# Substitutions in a Minibinder against a DUF615 Domain-Containing Protein

The target was a DUF615 domain-containing protein from Chromatiales, and the binder was a 67-residue minibinder.

Target sequence: MSDRDDAPSKTRRKRDAEALQALGEELAELPPEALDALALPERLRQAIDELAAIGSHEAQRRHRQFIGRLMRDVDPAPLQAFIDARKRPTREAARLFRITEAWRDLLCERGEPALRAFLAAYPEADATALETELADARAGRSGAARRLFRTLRSSIDHAAAENGAPGPPTLLE

Starting binder sequence: MTEEEAKEFFRKILIEAFEENPELLVVVYDAADRILGDELFDIFEEVFFKTSDELYEKMEEEEEKNQ

Computed backbone of the complex, before any changes:
Amino acid sequence: MSDRDDAPSKTRRKRDAEALQALGEELAELPPEALDALALPERLRQAIDELAAIGSHEAQRRHRQFIGRLMRDVDPAPLQAFIDARKRPTREAARLFRITEAWRDLLCERGEPALRAFLAAYPEADATALETELADARAGRSGAARRLFRTLRSSIDHAAAENGAPGPPTLLE
Amino acid sequence: MTEEEAKEFFRKILIEAFEENPELLVVVYDAADRILGDELFDIFEEVFFKTSDELYEKMEEEEEKNQ
């Protein structure tokens, strides 16, 4: 199917090869459970797994080049999308983290009125856990603010995946 | 290490991370939450949210002055 009229230039072919090499290197840095999710061709997956056993920098470099060559036989689009999606959660995670901070600040400042507002915005949240954790955090008990933030974050992250993650209101009722 | 020394250490890391990219604050928080026991995390957390608020407030003020 190669068509001489559509052949990429030498410069474009070098960039495409470098992009595939970079993608292969990103795949090689993924943890095993993420690699499992990708259903990679057996030969590519075996090559990635073998890289961890190579101790020499020179041998690792050659093996990474081998992985890059194997990448030529796969469709890079879904693999690049997977890598990009993992990077995107960092930005979305930062946005949701700021929303969580705002709720934490309001809860710690205003107590029960803020908790009522949170539960109205997040009806699936564990109200009993939040009530206890907020009381403990306001009392200064060690680890309580940590647990409160984890519960808020879990509730907000869950809501963001379904319907959205509203920040705290400007005024409490 | 004293509590004051720990606070200064945490503050420096947070400022440097924010100056590179505000989104790195989440990475620092998650690393600390993974590594630190509750006693030291209580100290880190106090510094984290106070410093985060200060850094974002300064950034927003600078953006308003540049408009």

The structures and binding effects reported here were all computed; none was measured.

## 1. E45L and S52D

Both substitutions fell on the binder's helix 3. In the starting design, E45 packed against the target's A145, and S52 hydrogen-bonded to the target's E101. As a result of E45L and S52D together, predicted affinity toward the target was lost by a large margin, and the starting design remained the working design. The variant had no reliably modelled pose, so its new contacts could not be read. S52D probably contributed to the loss, since it would set a negative charge near E101, which is also negative.

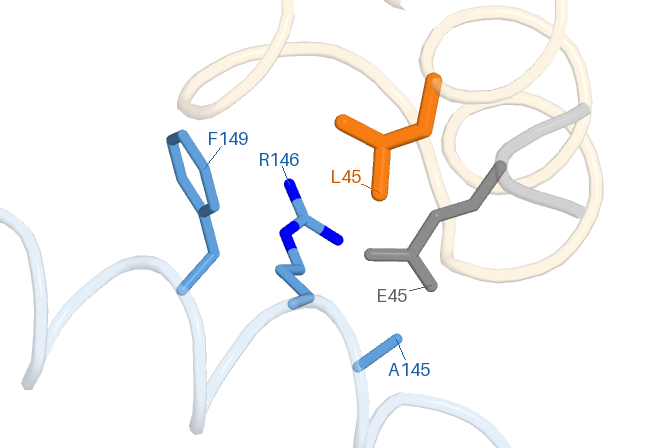
Close-up of E45L, with the old side chain in gray, the new one in orange and the target's A145, R146 and F149 in blue. These views use one predicted model apiece and draw its polar contacts as dashes; the text counts only contacts that most of the models share.

## 2. Y56V and N66R

The second step changed two positions in the later part of helix 3. Y56 packed against the target's R98, while N66 had no steady contact with the target. The reading of Y56V with N66R was a probable gain in affinity, plain in size, and the pair was carried into the working design. The modelled pose shifted. V56 made only slight contact with R91, A94 and R98, but R66 packed on Q80 and formed a salt bridge with D84. On the binder's helix 2, P22 gained a backbone hydrogen bond to T90, and L25 came to pack on T90 and A93. The new pairing of opposite charges at R66 is a likely contributor, although the two substitutions were not separated.

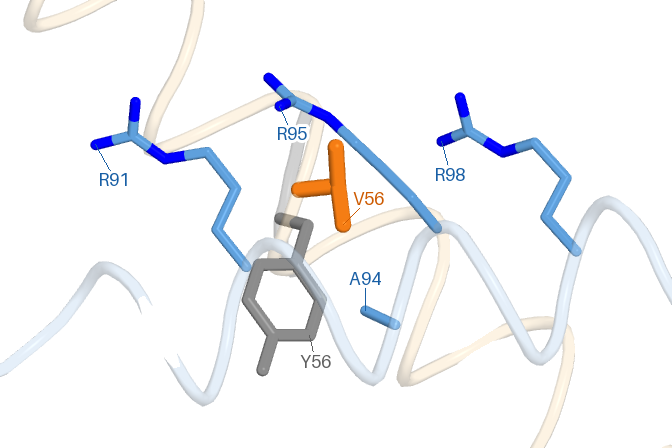
Close-up of Y56V, with the old binder laid onto the new pose and the target's R91, A94, R95 and R98 drawn.

## 3. R34K, V56Y and R66N

This step restored the starting residues at 56 and 66 and added R34K on helix 2. In the working design, R34 only grazed the target's R146, V56 touched R91, A94 and R98 lightly, and R66 held its salt bridge with D84. These three substitutions within the binding region of the binder were predicted to disfavor binding plainly, and none was kept. K34 still only brushed R146. Y56 packed on R98 again, N66 had no steady contact, and the contacts of P22 and L25 with T90 and A93 disappeared as the pose shifted. Losing the charge pair with D84 probably mattered more than regaining the tyrosine's contact.

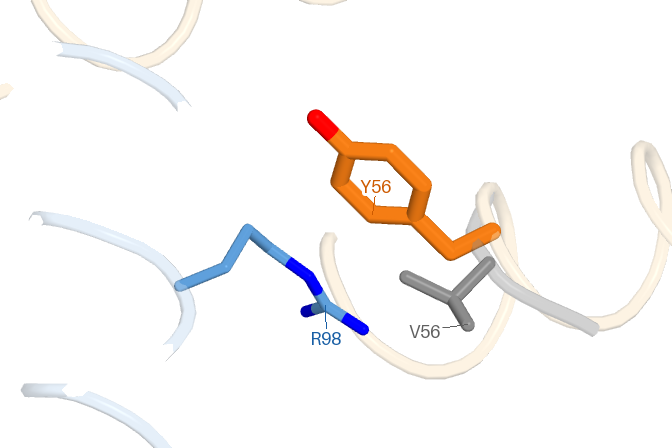
Close-up of V56Y, with the old binder laid onto the new pose and the target's R98 drawn.

## 4. D33S and S52L

D33, on helix 2, formed salt bridges with the target's R146 and R150, and its backbone hydrogen-bonded to R146. S52, on helix 3, lightly touched A94. Summed up in a word, D33S with S52L was worse, a plain loss in predicted binding, and the working design stood. S33 kept the backbone hydrogen bond to R146 but offered R150 only a hydrogen bond. L52 did pack on A94 and F97, while L25 lost its packing on T90, A93 and A94. The likely reason is the loss of a negative charge between two arginines, which the added greasy contact did not offset.

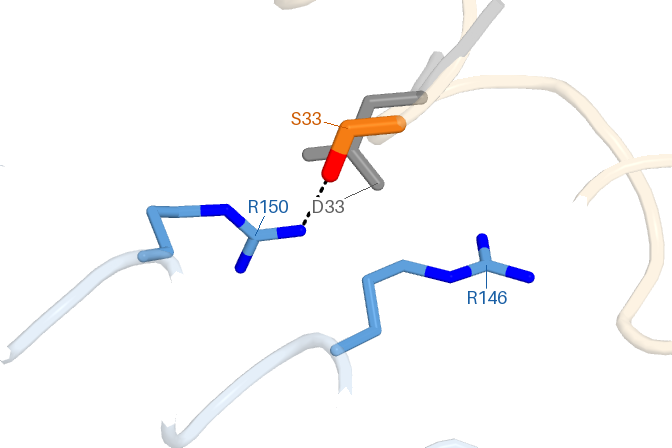
Close-up of D33S, with the target's R146 and R150 drawn.

## 5. D30S, V56A and R66L

D30, on helix 2, formed a salt bridge with the target's R153. V56 made slight contact with R91, A94 and R98, and R66 paired with D84 while packing on Q80. All told, the variant with D30S, V56A and R66L was predicted to bind the target much more weakly, and the working design was retained. S30 could still hydrogen-bond to R153, but neither A56 nor L66 had a steady contact. The pose shifted, and P22 and L25 again lost their contacts with T90. Two salt bridges were gone at once, which probably accounts for part of the drop.

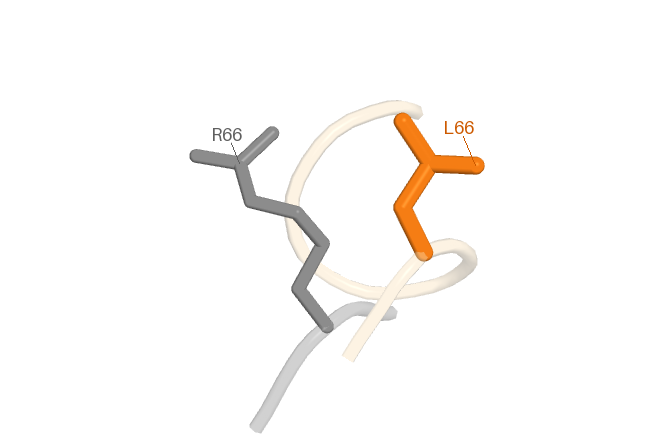
Close-up of R66L, with the old binder laid onto the new pose and no target residue close enough to be drawn.

## 6. E23R and M59Q

E23, on helix 2, lay lightly against the target's R86 and T90. M59, on helix 3, packed on K87, T90 and R91. Bearing the E23R and M59Q substitutions, the binder was predicted to bind the target far less strongly, so neither was adopted. R23 sat close to R86, Q59 only skimmed K87 and R91, and the nearby contacts of P22 and L25 with T90 were lost. Repulsion between two positively charged arginines is the likeliest single cause, though M59Q also weakened the packing.

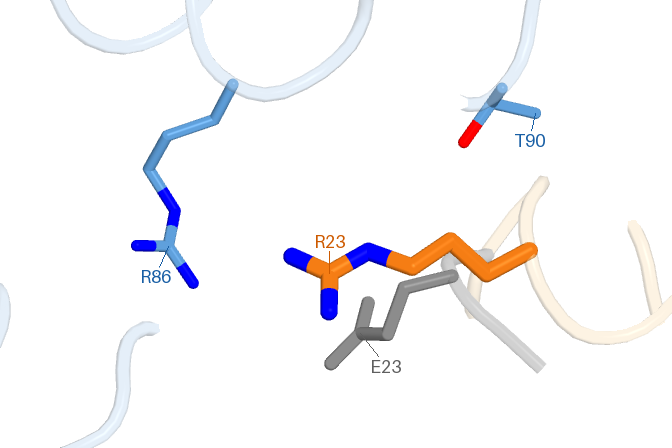
Close-up of E23R, with the target's R86 and T90 drawn.

## 7. E19D, L25M and D30S

E19, on helix 1, made slight contact with the target's E29. L25 packed on T90, A93, A94 and F97, and D30 was paired with R153. As a result of E19D, L25M and D30S, predicted affinity toward the target was heavily lost, leaving the working design unchanged. M25 kept its packing on A93, A94 and F97 but not on T90. D19 had no steady contact, and neither did S30, while Y29 no longer packed on R153. The model did gain a hydrogen bond from D38 to S142 and a salt bridge from R66 to E26. Removing the negative charge opposite R153 is a plausible cause.

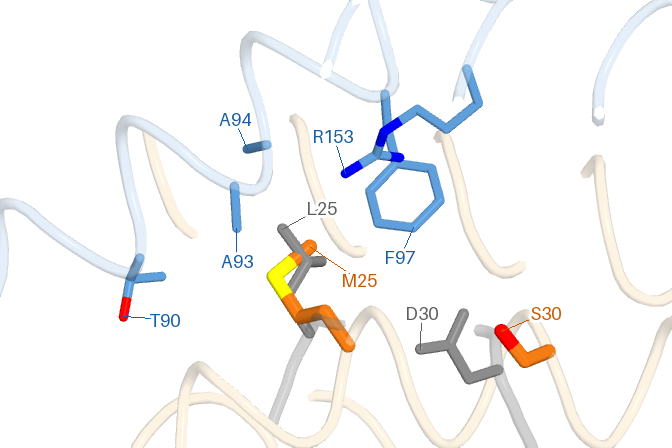
Close-up of L25M and D30S, with the target's T90, A93, A94, F97 and R153 drawn.

## 8. F41L, F49K and E57P

All three positions lie on helix 3. F41 packed on the target's R146, F49 packed on F97, E101 and F149, and E57 had no steady contact. The reading of F41L, F49K and E57P was a probable and large loss in affinity, and the working design was kept. No dependable pose emerged, so the new contacts are unknown. Proline is well known to disrupt helices, so E57P may have disturbed the binder itself, quite apart from the two lost phenylalanines.

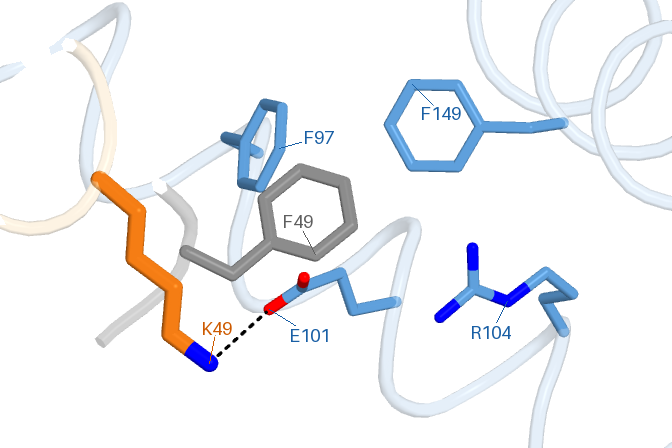
Close-up of F49K, with the target's F97, E101, R104 and F149 drawn.

## 9. D30F, R34Q and F48K

D30 held its salt bridge with the target's R153, R34 grazed R146, and F48, on helix 3, packed on F97. D30F, R34Q and F48K within the binding region of the binder were predicted to disfavor binding strongly, and the working design went forward without them. The variant's pose could not be modelled with confidence. D30F would remove the charge that paired with R153, and F48K would put a charged chain where an aromatic ring had met F97; either could have contributed.

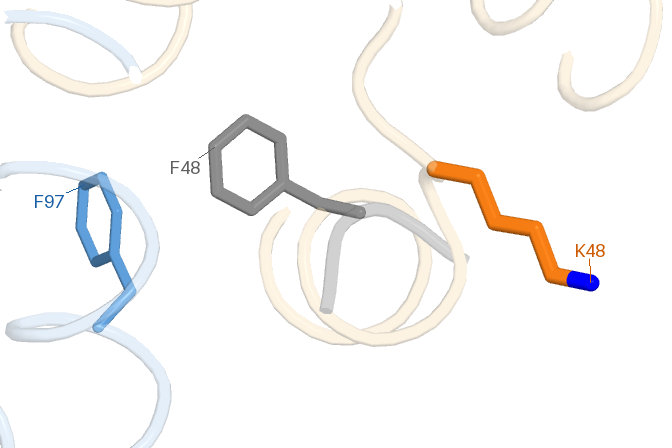
Close-up of F48K, with the variant laid onto the earlier design's pose and the target's F97 drawn.

## 10. D33E and L55F

This step lengthened the acid at 33, which was paired with the target's R146 and R150, and enlarged L55 on helix 3, which lightly touched T90. In a word, D33E with L55F was predicted to be much worse, and the working design stayed in place. E33 kept both salt bridges and the backbone hydrogen bond to R146. F55 lost its slight contact, D38 stopped packing on G143, and E63 came close to D84, which is also negative. These changes look too small to explain so large a loss.

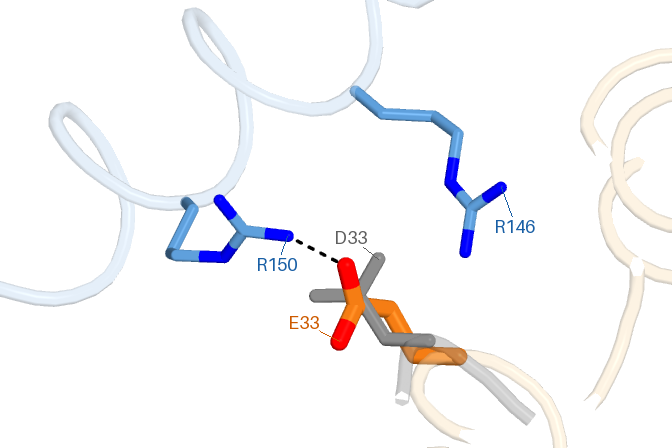
Close-up of D33E, with the target's R146 and R150 drawn.

## 11. E23H, F41W and F49Y

E23 lightly touched the target's R86 and T90, F41 packed on R146, and F49 packed on F97, E101 and F149. All told, the variant with E23H, F41W and F49Y was predicted to bind the target far more weakly, and the working design was not altered. Its pose was uncertain. The two aromatic replacements kept a ring but changed its size or polarity, so the phenylalanine sites may tolerate little variation; the combination leaves this open.

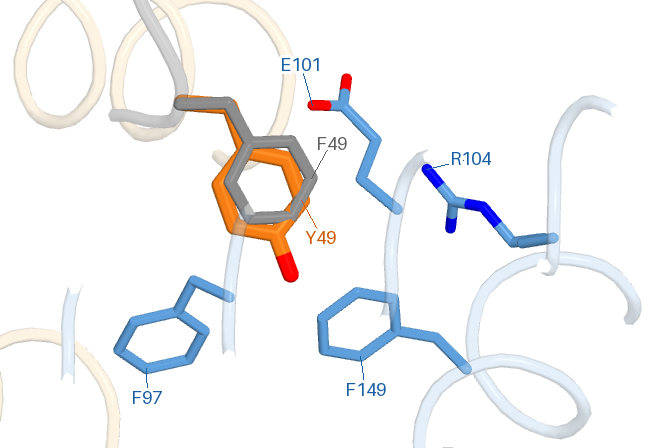
Close-up of F49Y, with the variant laid onto the earlier design's pose and the target's F97, E101, R104 and F149 drawn.

## 12. T2D, E23F and E60D

T2, in a loop, and E60, on helix 3, had no steady contact with the target, while E23 lay lightly on R86 and T90. Bearing T2D, E23F and E60D, the binder was predicted to bind the target much less strongly, and all three were dropped. D2 remained without contact. D60 gained a salt bridge with R91, but F23 only brushed T90, and the contacts of P22 and L25 with T90 were lost. The likely weak point is E23F, which removed a negative charge near R86.

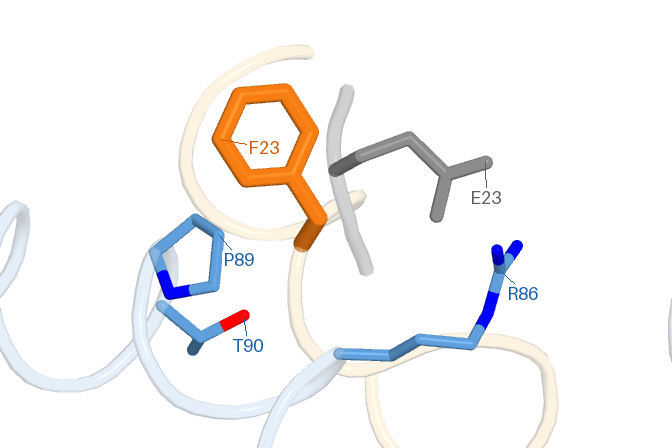
Close-up of E23F, with the target's R86, P89 and T90 drawn.

## 13. Y29F, E45S and E60N

Y29, on helix 2, packed on the target's F97, F149 and R153. E45 now formed a salt bridge with R104, and E60 had no steady contact. As a result of Y29F, E45S and E60N, affinity toward the target was predicted to be lost by a wide margin, and the working design held. The pose was different. F29 still packed on F97 and F149 but not on R153, and S45 and N60 had no steady contacts. Losing the charge pair with R104 probably hurt.

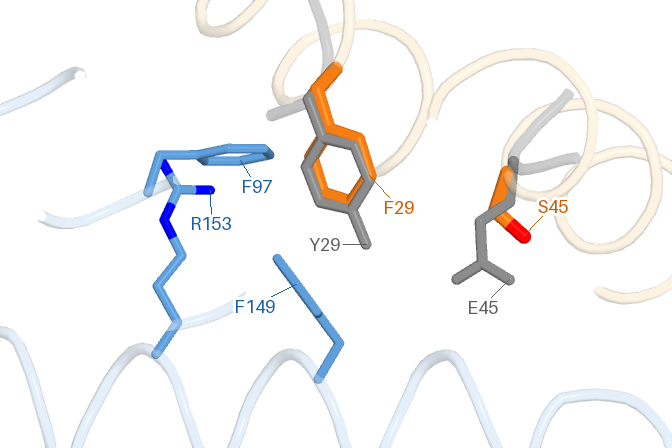
Close-up of Y29F and E45S, with the old binder laid onto the new pose and the target's F97, F149 and R153 drawn.

## 14. Y29M, D33S and E63G

Y29 packed on the target's F97, F149 and R153, D33 was paired with R146 and R150, and E63, on helix 3, formed a salt bridge with R91. The reading of Y29M, D33S and E63G was a probable loss in affinity, again large, and the working design was unchanged. The model gave no trustworthy pose. Two acids facing arginines were removed together with an aromatic ring, so a loss of charge pairing is the simplest inference.

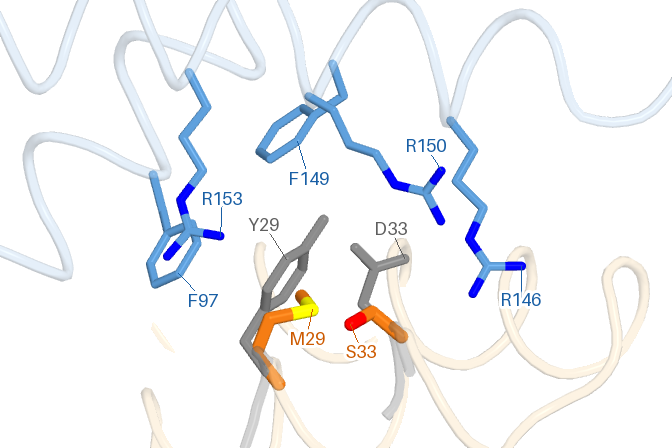
Close-up of Y29M and D33S, with the variant laid onto the earlier design's pose and the target's F97, R146, F149, R150 and R153 drawn.

## 15. P22T, D53Q and M59E

P22's backbone hydrogen-bonded to the target's T90, D53 formed a salt bridge with R98, and M59 packed on K87, T90 and R91. P22T, D53Q and M59E within the binding region of the binder were predicted to disfavor binding strongly, and none was carried forward. T22 kept the backbone hydrogen bond. Q53 only grazed R98, whereas E59 packed on K87 and gained a salt bridge with R91. The lost charge pair at 53 may have outweighed the one gained at 59.

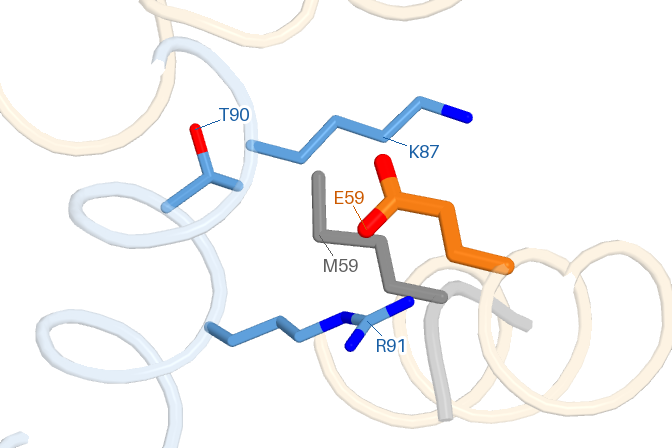
Close-up of M59E, with the target's K87, T90 and R91 drawn.

## 16. D33Q and F49I

D33 was paired with the target's R146 and R150, and F49 packed on F97, E101 and F149. In a word, D33Q with F49I was predicted to be far worse, and the working design persisted. No reliable pose was obtained. Glutamine is neutral and isoleucine has no aromatic ring, so the variant probably gave up both the charge pairing and the ring contacts.

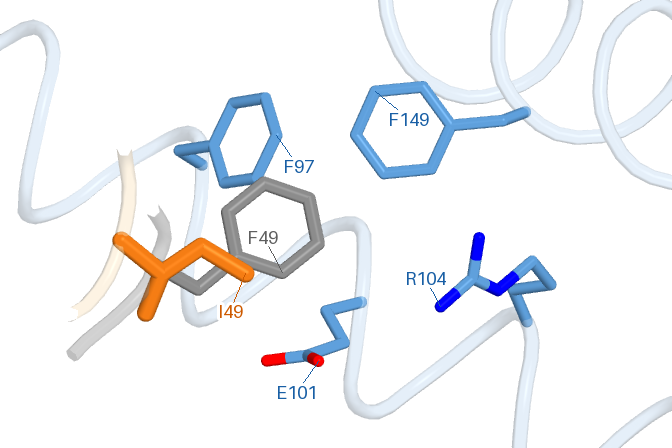
Close-up of F49I, with the target's F97, E101, R104 and F149 drawn.

## 17. D30E, A32S and D33Y

These three substitutions lay on helix 2. D30 was paired with the target's R153, A32 slightly touched R146, and D33 was paired with R146 and R150. All told, the variant with D30E, A32S and D33Y was predicted to bind the target much more weakly, and the working design was left alone. The pose was again unreliable. D30E kept its negative charge, so the likelier fault is D33Y, which put a bulky, uncharged ring in place of the acid.

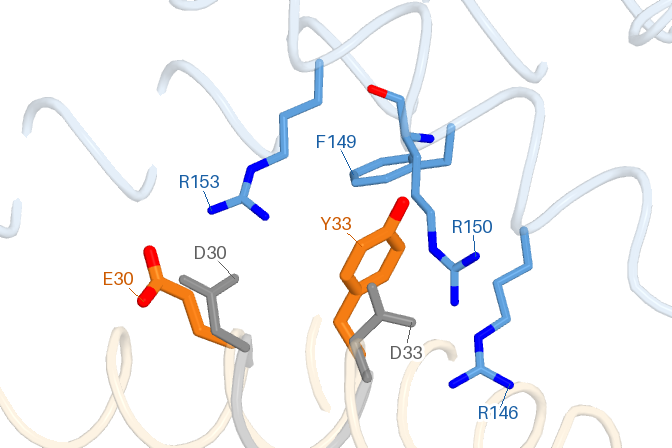
Close-up of D33Y and D30E, with the variant laid onto the earlier design's pose and the target's R146, F149, R150 and R153 drawn.

## 18. D38N, E60D and E63D

All three substitutions were on helix 3. D38 packed on the target's G143 and formed a salt bridge with R146, E60 had no steady contact, and E63 was paired with R91. Bearing D38N, E60D and E63D, the binder was predicted to bind the target far more strongly, and all three entered the working design. N38 kept its packing on G143 and exchanged the salt bridge for a hydrogen bond to R146. D60 formed a salt bridge with R91, and D63 paired with both K87 and R91, despite lying near the acidic E26 and D84. R66 also came to pack on A22 and L23. The added charge pairs probably helped, but no variant isolated any of the three.

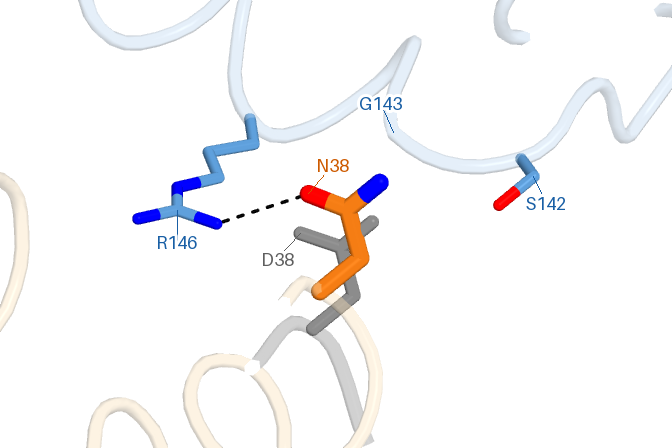
Close-up of D38N, with the target's S142, G143 and R146 drawn.

## The resulting design

The best design overall was this last one, which carried Y56V, N66R, D38N, E60D and E63D relative to the start. Its predicted interface was confident, and its predicted binding was far better than the starting design's.

Final binder sequence: MTEEEAKEFFRKILIEAFEENPELLVVVYDAADRILGNELFDIFEEVFFKTSDELVEKMDEEDEKRQ

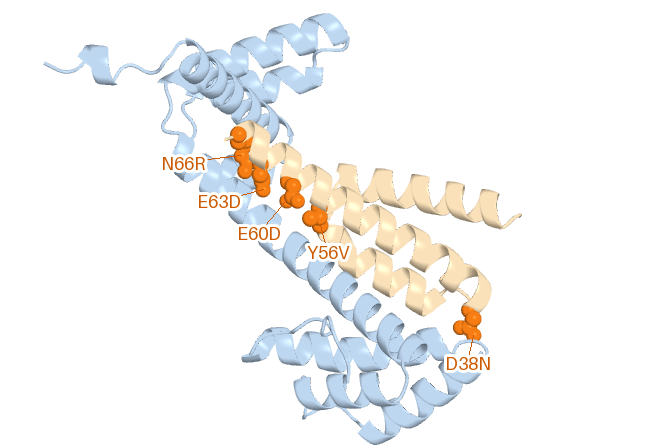
The whole final complex, with the target in pale blue, the binder in pale orange and the side chains that differ from the start as orange spheres.

## What this target wants from a binder

The target presents many arginines, and the predictions favored acids facing them. In the final model, the binder's E23 paired with R86, D30 with R153, D33 with R146 and R150, E45 with R104, D53 with R98, and D60 and D63 with R91. Every substitution tried at 23, 30, 33, 45 or 53 came in a losing combination. Even D33E lost while keeping its pairs, so charge alone may not suffice, though L55F accompanied it.

Between these charges, the target's F97 and F149 favored greasy and aromatic side chains: L25, Y29, F48 and F49, with F41 against R146. No replacement at these positions appeared in a winning combination, but none was tested alone. M59 likewise seemed best kept.

Position 66 favored arginine, which reached the target's acidic E26 and D84, and valine at 56 accompanied it in both improved designs. Asparagine was accepted at 38. E60D appeared in both a losing and a winning combination, so it cannot rescue a poor partner.

The predictions advise against placing positive charge near the target's arginines, removing acids that pair with them, or putting lysine in the aromatic patch.